The target is the DNA mimic protein DMP19 C-terminal domain-containing protein from Bacteroidota, possibly one domain of it: MTREEVQPAWEIIVDKGFSNYQSLTRDERVWFNLEPLTTGGISDHYINYGAEYNKDTIKDLEYIECHEVANLLKRMNRFFLWGRPSKNIDRRNRQIMRIGDKHPDLLDEIDAKYWKLNDGLEKTLMEHINRTGIGLIK

The starting design is an 88-residue minibinder: MTEEERIADEALREAEKVVQREAAEASKGEGELKTYRATVMAANDDGDKYKGTVEVEAKSKKHISWMPVYAFLRKRGWKVRTIILVER

This is the structural model for those sequences.
Amino acid sequence: MTREEVQPAWEIIVDKGFSNYQSLTRDERVWFNLEPLTTGGISDHYINYGAEYNKDTIKDLEYIECHEVANLLKRMNRFFLWGRPSKNIDRRNRQIMRIGDKHPDLLDEIDAKYWKLNDGLEKTLMEHINRTGIGLIK
Amino acid sequence: MTEEERIADEALREAEKVVQREAAEASKGEGELKTYRATVMAANDDGDKYKGTVEVEAKSKKHISWMPVYAFLRKRGWKVRTIILVER
């Protein structure tokens, strides 16, 4: 199935995840956490609401064997106190700004490496969606 | 369309202009522009839901920053739940 064909199922999974994240199956959670990365990259994950599930997102990347992307998130996490980006989006954005002031070239490097991996992640995520049948939910 | 949905749509239209401007600036130089269409889903604290689309021309996904979508909707009380690219 194409990205367009799975859109109805994606809308259901989005609603389910935001209403009750714990109700997502393992395979649904992989899609829920990884789809934003395919669209906006690592910077979107940390600036936006996706980083609320940062630890699970790393686990979900490893679950579908996207280890290089998972390692980039782990590398990003090392810039945060205790290796943990804040779950509060406002605090996390202040943390990111401070990191960018101190390490602008390093953040650019991580971002560039991610975009080289983006097509592979998108392909692997679509294969997961098709293999598991979660794209057929109405 | 409800008044709350119209507020979200206005914010999305404002954000779309900024997204396109920044994507065009980032895409300067040689290379073909592609059209990216994205579906945006958002909700507010009252449980209202909004779905809209954005089109942007850019050289690639890395030349698009979706931050204006998040920022403009958030200013109006709308939390972006997802932005998904729908390519034909």
């Amino acid at each position: 199935m194409t990205r367009e064909e799975v859109q109805p199922a994606w809308e259901i999974i989005v609603d389910k995840g935001f209403s009750n994240y714990q109700s997502l199956t393992r395979d649904e959670r992989v899609w829920f956490n990884l789809e934003p990365l395919t669209t906006g990259g690592i910077s979107d994950h940390y600036i936006n609401y996706g980083a609320e599930y940062n630890k699970d997102t790393i686990k979900d990347l490893e679950y579908i064997e996207c280890h290089e992307v998972a390692n980039l998130l782990k590398r990003m996490n090392r810039f945060f106190l205790w290796g943990r980006p804040s779950k509060n989006i406002d605090r996390r954005n202040r943390q990111i700004m401070r990191i960018g002031d101190k390490h602008p070239d390093l953040l650019d490097e991580i971002d560039a490496k991610y975009w080289k991996l983006n097509d592979g992640l998108e392909k692997t995520l679509m294969e997961h969606i098709n293999r598991t049948g979660i794209g057929l939910i109405k | 369309m409800t008044e709350e949905e119209r507020i979200a749509d206005e914010a999305l239209r404002e954000a779309e202009k900024v997204v396109q401007r920044e994507a065009a600036e980032a895409s300067k130089g040689e290379g073909e522009l592609k059209t990216y269409r994205a579906t945006v889903m958002a909700a507010n604290d009252d449980g209202d839901k909004y779905k809209g689309t954005v089109e942007v021309e850019a050289k690639s996904k890395k030349h698009i920053s979706w931050m204006p979508v998040y920022a403009f909707l958030r200013k109006r009380g709308w939390k972006v739940r997802t932005i998904i690219l729908v390519e034909r």

Every structure and binding outcome here comes from computation, not from experiment.

The site is mostly helical. Along one stretch, target Trp10, Val14 and Phe18 offer a hydrophobic surface beside acidic Glu11 and Asp15, with Arg3, Gln7 and Glu35 nearby. The binder meets this region with its strands. Its second helix lies against target Thr39, Ile47 and Asn48 and reaches Asp90, while a loop extends toward target Trp115, Asn118 and Glu122. Each candidate mutates the best design so far, initially the starting binder, and is compared with it.

## Candidate 1

Tyr70→Phe/Thr82→Phe gives a large predicted loss and is set aside. In the binder's third strand, Thr82 hydrogen-bonds to target Trp10. Phenylalanine reaches further, to target Phe18, Phe32 and Pro36, but cannot make that bond. In the second helix, binder Phe70 keeps target Asn48 and adds Asp44. Binder Trp66 and Arg81 also lose contact with target Thr39 and Val14, respectively. Crowding at position 82 is plausible, though the pair does not isolate it.

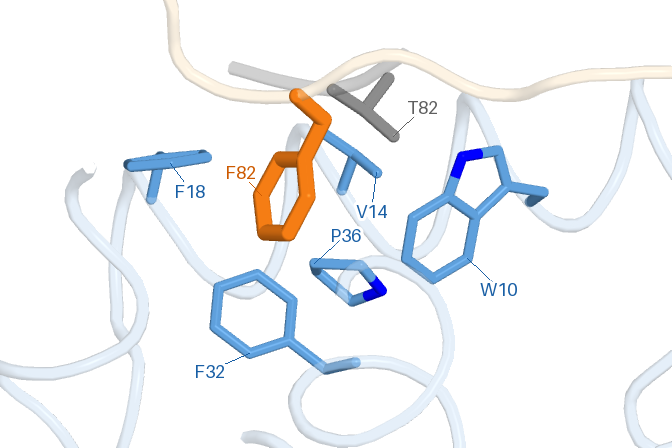
Thr82→Phe beside target Trp10, Val14, Phe18, Phe32 and Pro36, with the old side chain gray, the new one orange and target residues blue. The close-ups each come from a single predicted structure, whose polar contacts are dashed; the text goes by what most predictions agree on, which may be fewer bonds.

## Candidate 2

Val54→Ile ranks far better and becomes the best design so far. Neither side chain at this second-strand position has a steady contact with the target. Some contacts elsewhere even disappear, including the backbone hydrogen bond from binder Ile83 to target Thr39, so the contacts do not explain the gain. The extra carbon may improve the binder's own packing.

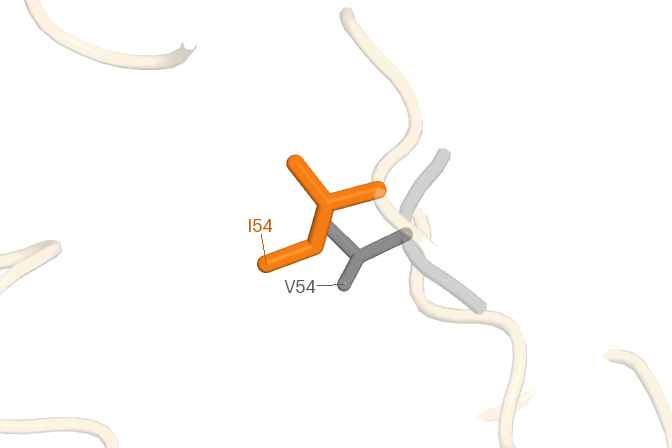
Val54→Ile, with no target residue close enough to draw.

## Candidate 3

With Met41→His/Lys51→Glu, predicted affinity falls sharply, and neither mutation is kept. Histidine in the first strand touches target Glu11, as methionine does. In the second strand, however, the salt bridge from binder Lys51 to that glutamate gives way to negative charges close together. Repulsion is a likely contributor. Binder Arg81 also loses target Val14, and binder Ile84 loses target Gln7.

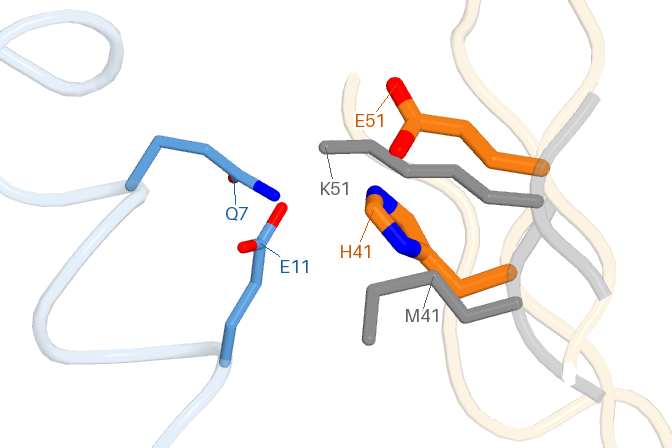
Met41→His/Lys51→Glu near target Gln7 and Glu11.

## Candidate 4

Arg88→Leu leaves the ranking essentially unchanged and is not carried forward. This is the binder's C-terminal residue, and neither arginine nor leucine engages the target consistently, which may be why trading a charge for a hydrophobic group matters so little.

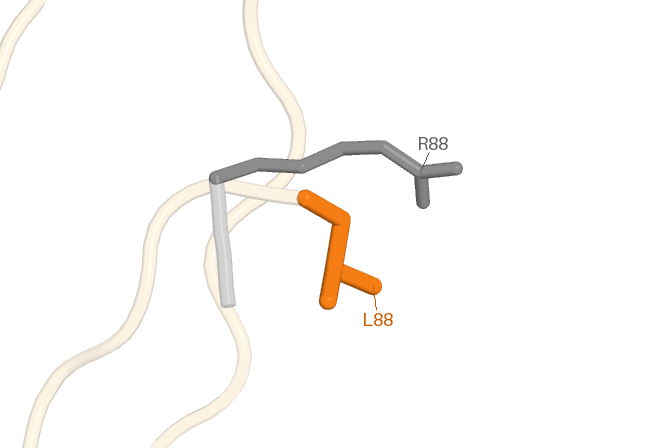
Arg88→Leu, with no target residue within drawing range.

## Candidate 5

Arg81→Phe/Thr82→Ile scores below the best design so far. Both third-strand residues find new neighbours: Phe81 reaches target Phe32, Tyr49 and Tyr53, and Ile82 reaches target Phe32 and Pro36. In exchange, the binder gives up Arg81's salt bridge to target Asp15 and Thr82's hydrogen bond to target Trp10. The added hydrophobic contact appears not to repay these polar losses.

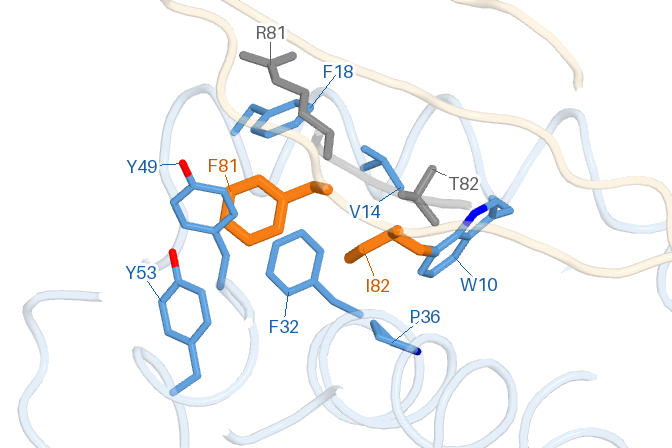
Arg81→Phe/Thr82→Ile among target Trp10, Val14, Phe18, Phe32, Pro36, Tyr49 and Tyr53.

## Candidate 6

Under Lys62→Asn/Tyr70→Phe, the modelled interface deteriorates, and the pair is dropped. In the binder loop, Asn62 stays against target Trp115 and adds a hydrogen bond to it, but neighbouring Lys61 loses its salt bridge to target Glu122. Binder Phe70 keeps target Asn48 while exchanging Tyr49 for Asp44. The lost bridge may matter, but either mutation could be responsible.

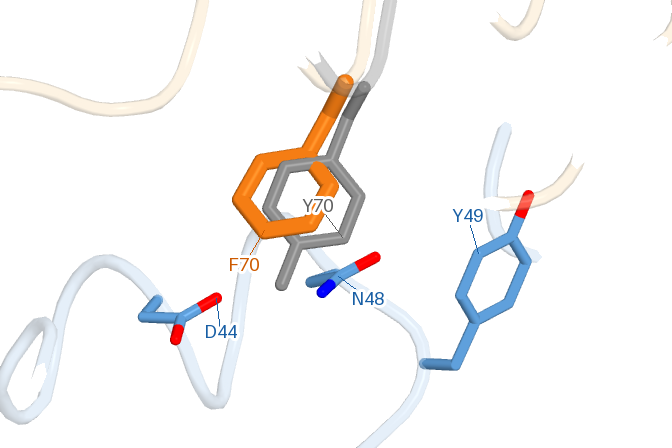
Tyr70→Phe with target Asp44, Asn48 and Tyr49.

## Candidate 7

Arg81→Trp ranks worse, so arginine stays. The indole preserves contact with target Val14 and Phe18 and extends to Phe32, Tyr49 and Tyr53, but it has no charge to pair with target Asp15. As a lone mutation, it suggests that the salt bridge is worth more here than a broader aromatic surface.

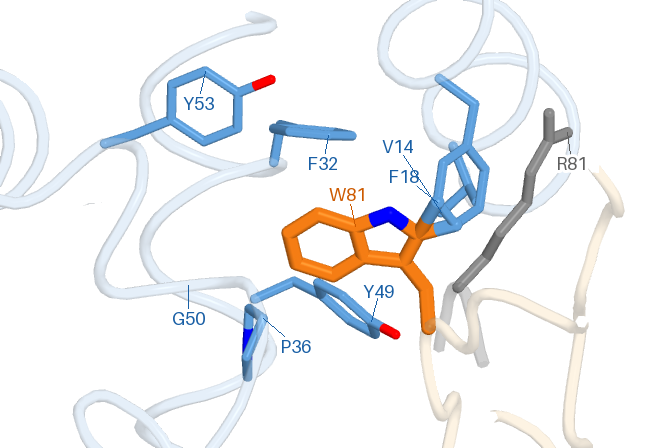
Arg81→Trp amid target residues including Val14, Phe18, Phe32, Tyr49 and Tyr53.

## Candidate 8

Lys79→Met/Val86→Tyr brings a predicted loss and is not retained. Both positions lie in the binder's third strand. Lys79 rests against target Tyr49, whereas methionine finds no lasting partner. Val86 only grazes target Glu4, and the larger tyrosine merely brushes Glu4 and Gln7, apparently offering little in return. Elsewhere, binder Lys61 loses its bridge to target Glu122, and binder Arg88 pairs with target Glu35 while approaching the like-charged Arg3.

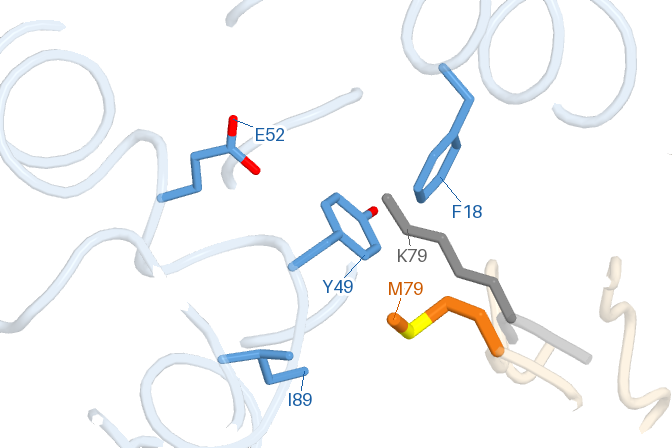
Lys79→Met with target Phe18, Tyr49, Glu52 and Ile89.

## Candidate 9

Trp66→Gln scores far below the best design so far. This second-helix tryptophan only skims target Thr39 and Gly40, and glutamine does much the same while also grazing Asp44. The direct contacts therefore explain little. Further away, hydrogen bonds vanish between binder Lys61 and target Asn118, and between binder Thr82 and target Trp10. The bulky ring may help hold the binder's shape or seating.

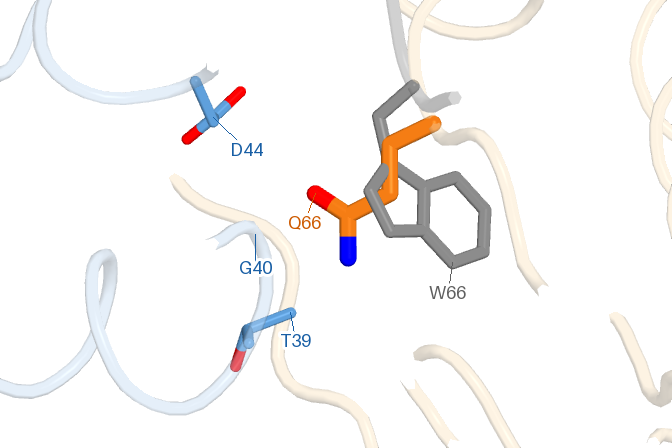
Trp66→Gln near target Thr39, Gly40 and Asp44.

## Candidate 10

With Val80→Leu, predicted affinity falls, and valine is kept. The longer third-strand side chain turns a glancing touch on target Tyr49 into a steady contact. Meanwhile, binder Ile84 loses target Gln7, which gains a hydrogen bond from binder Thr39, and binder Arg88 again sits near target Arg3 and Glu35. These mixed changes offer no clear cause, although β-branched valine generally suits a strand better than leucine.

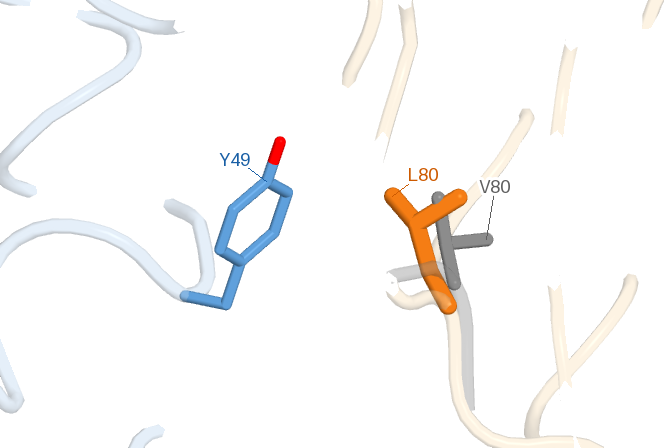
Val80→Leu beside target Tyr49.

## Candidate 11

Lys51→Leu/Lys79→Arg ranks far worse and is discarded. Leu51 cannot preserve the salt bridge to target Glu11, and Arg79 does not keep lysine's contact with target Tyr49. The binder shifts on the target, with Met41 leaving target Glu11 and Arg81 leaving target Val14 and Asp15. As in candidate 3, a large loss accompanies the removal of binder Lys51, though again alongside another mutation.

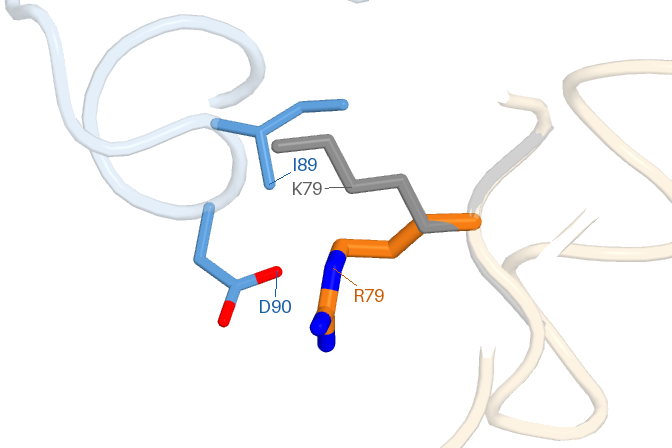
Lys79→Arg near target Ile89 and Asp90, with the old binder laid onto the new pose.

## Candidate 12

With Glu4→Ala/Ile84→Phe, the modelled interface improves, and both mutations join Ile54 in the best design so far. Binder position 4, in the first helix, has no steady target contact before or after. In the third strand, Phe84 keeps isoleucine's contacts with target Gln7 and Trp10 and spreads to Arg3 and Glu35. Binder Thr39 also gains a hydrogen bond to target Gln7. The flat ring plausibly covers this patch better, but helix-favoring alanine could contribute too.

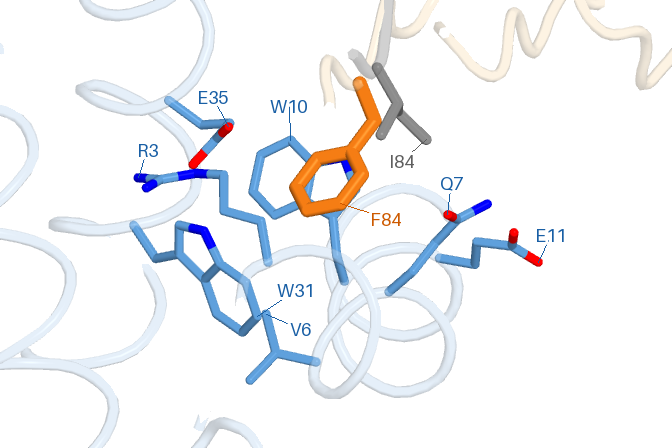
Ile84→Phe among target residues including Arg3, Gln7, Trp10, Trp31 and Glu35.

## Candidate 13

Tyr70→Phe, now alone, scores level with the best design so far, which keeps tyrosine. Either ring lies against target Asn48 and Tyr49, so the hydroxyl seems dispensable. This points toward the accompanying mutations as the trouble in candidates 1 and 6, although those have different parent designs.

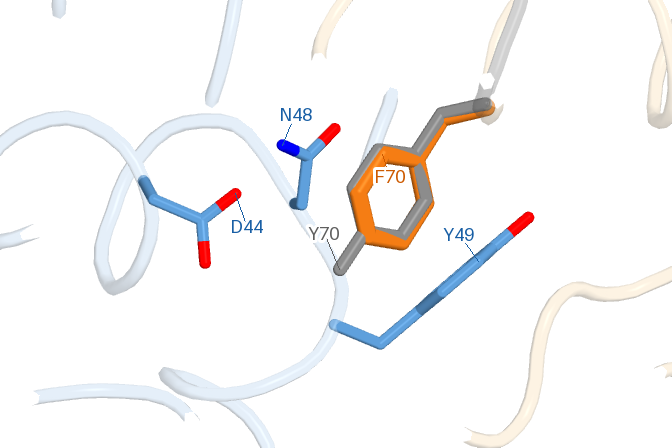
Tyr70→Phe next to target Asp44, Asn48 and Tyr49.

## Candidate 14

Met41→Trp/Arg81→Tyr produces a steep predicted loss and is not adopted. Binder Trp41 touches target Glu11, as methionine does, gaining no new partner for its bulk. Binder Tyr81 still covers target Val14 and Phe18 but forfeits the salt bridge to Asp15. A new backbone hydrogen bond from binder Leu85 to target Arg3 evidently does not compensate.

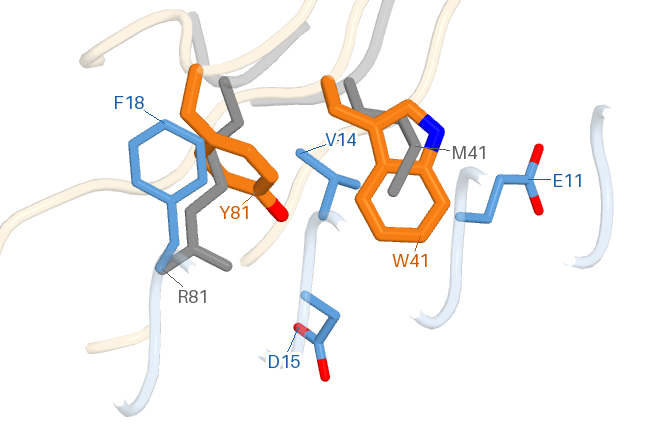
Met41→Trp/Arg81→Tyr with target Glu11, Val14, Asp15 and Phe18.

## Candidate 15

After Phe84→Tyr, predicted affinity holds about steady, and phenylalanine remains. Tyrosine preserves the contacts with target Arg3, Gln7, Trp10 and Glu35 and adds a hydrogen bond to the Arg3 backbone. That bond may only repay the cost of taking the hydroxyl out of water.

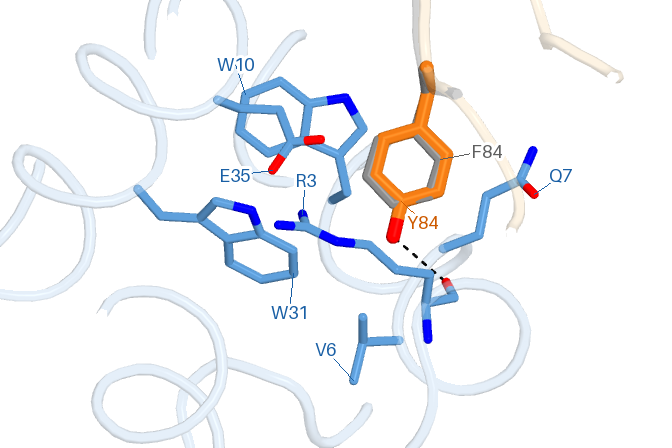
Phe84→Tyr beside target Arg3, Val6, Gln7, Trp10, Trp31 and Glu35.

## Candidate 16

With Arg81→His/Phe84→Ile, the modelled interface deteriorates greatly, and neither mutation is kept. Histidine, shorter than arginine and mostly neutral, touches target Val14 and Phe18 without bridging to Asp15. Binder Ile84 retains target Trp10 but loses Arg3, Gln7 and Glu35. Both changes probably cost something, in unknown shares.

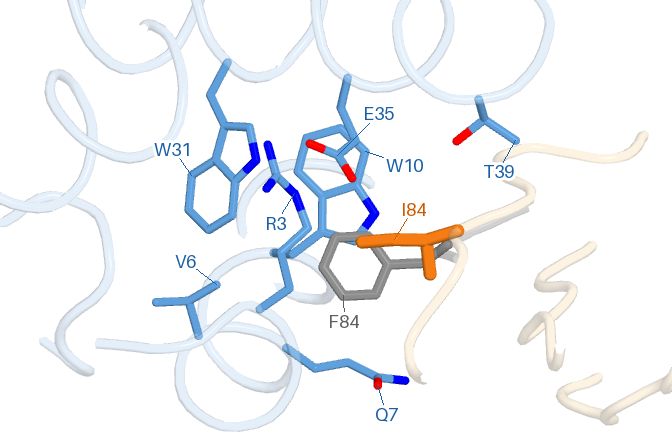
Phe84→Ile near target residues including Arg3, Gln7, Trp10 and Glu35.

## Candidate 17

Arg81→Lys ranks about the same, leaving arginine in place. Lysine reproduces both the contact with target Val14 and Phe18 and the salt bridge to Asp15. Every candidate with a ring at binder position 81 ranks worse, so a flexible chain ending in a positive charge appears to be what counts.

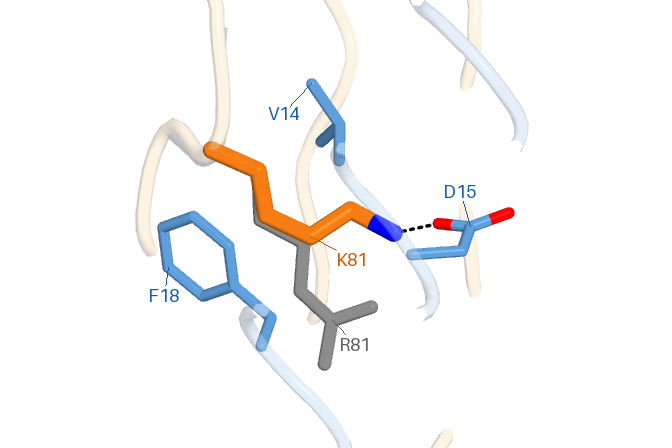
Arg81→Lys with target Val14, Asp15 and Phe18.

## The resulting design

The best design overall is candidate 12, which carries Glu4→Ala/Val54→Ile/Ile84→Phe, ranks far better than the start and has a confidently predicted interface: MTEAERIADEALREAEKVVQREAAEASKGEGELKTYRATVMAANDDGDKYKGTIEVEAKSKKHISWMPVYAFLRKRGWKVRTIFLVER

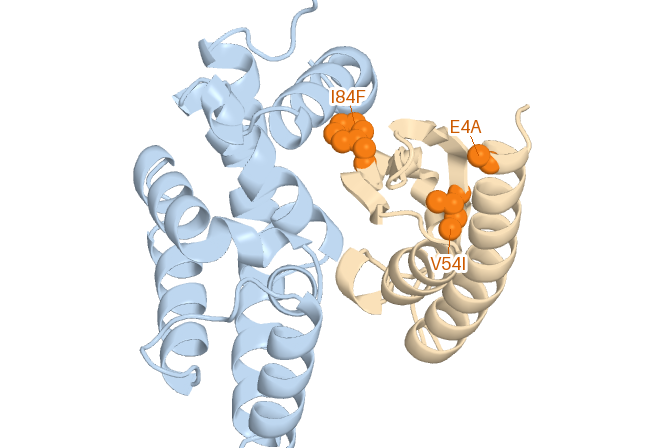
The whole complex, with the target pale blue, the binder pale orange and side chains that differ from the start as orange spheres.

The predictions favor a binder that covers the hydrophobic surface around target Trp10 while satisfying its polar neighbours. At binder position 81, that means arginine or lysine, lying across target Val14 and Phe18 to reach Asp15. At position 84, phenylalanine and tyrosine serve about equally. Paired mutations also support keeping Lys51 opposite target Glu11, Thr82 hydrogen-bonded to target Trp10, Lys79 against target Tyr49 and the loop's Lys61 bridged to target Glu122.

The models also prefer binder Ile54, Trp66 and Val80, despite their slight or absent target contact. Position 70 accepts tyrosine or phenylalanine, and position 88 arginine or leucine. The predictions disfavor an acid facing target Glu11, and above all the exchange of salt bridges or hydrogen bonds for more hydrophobic bulk.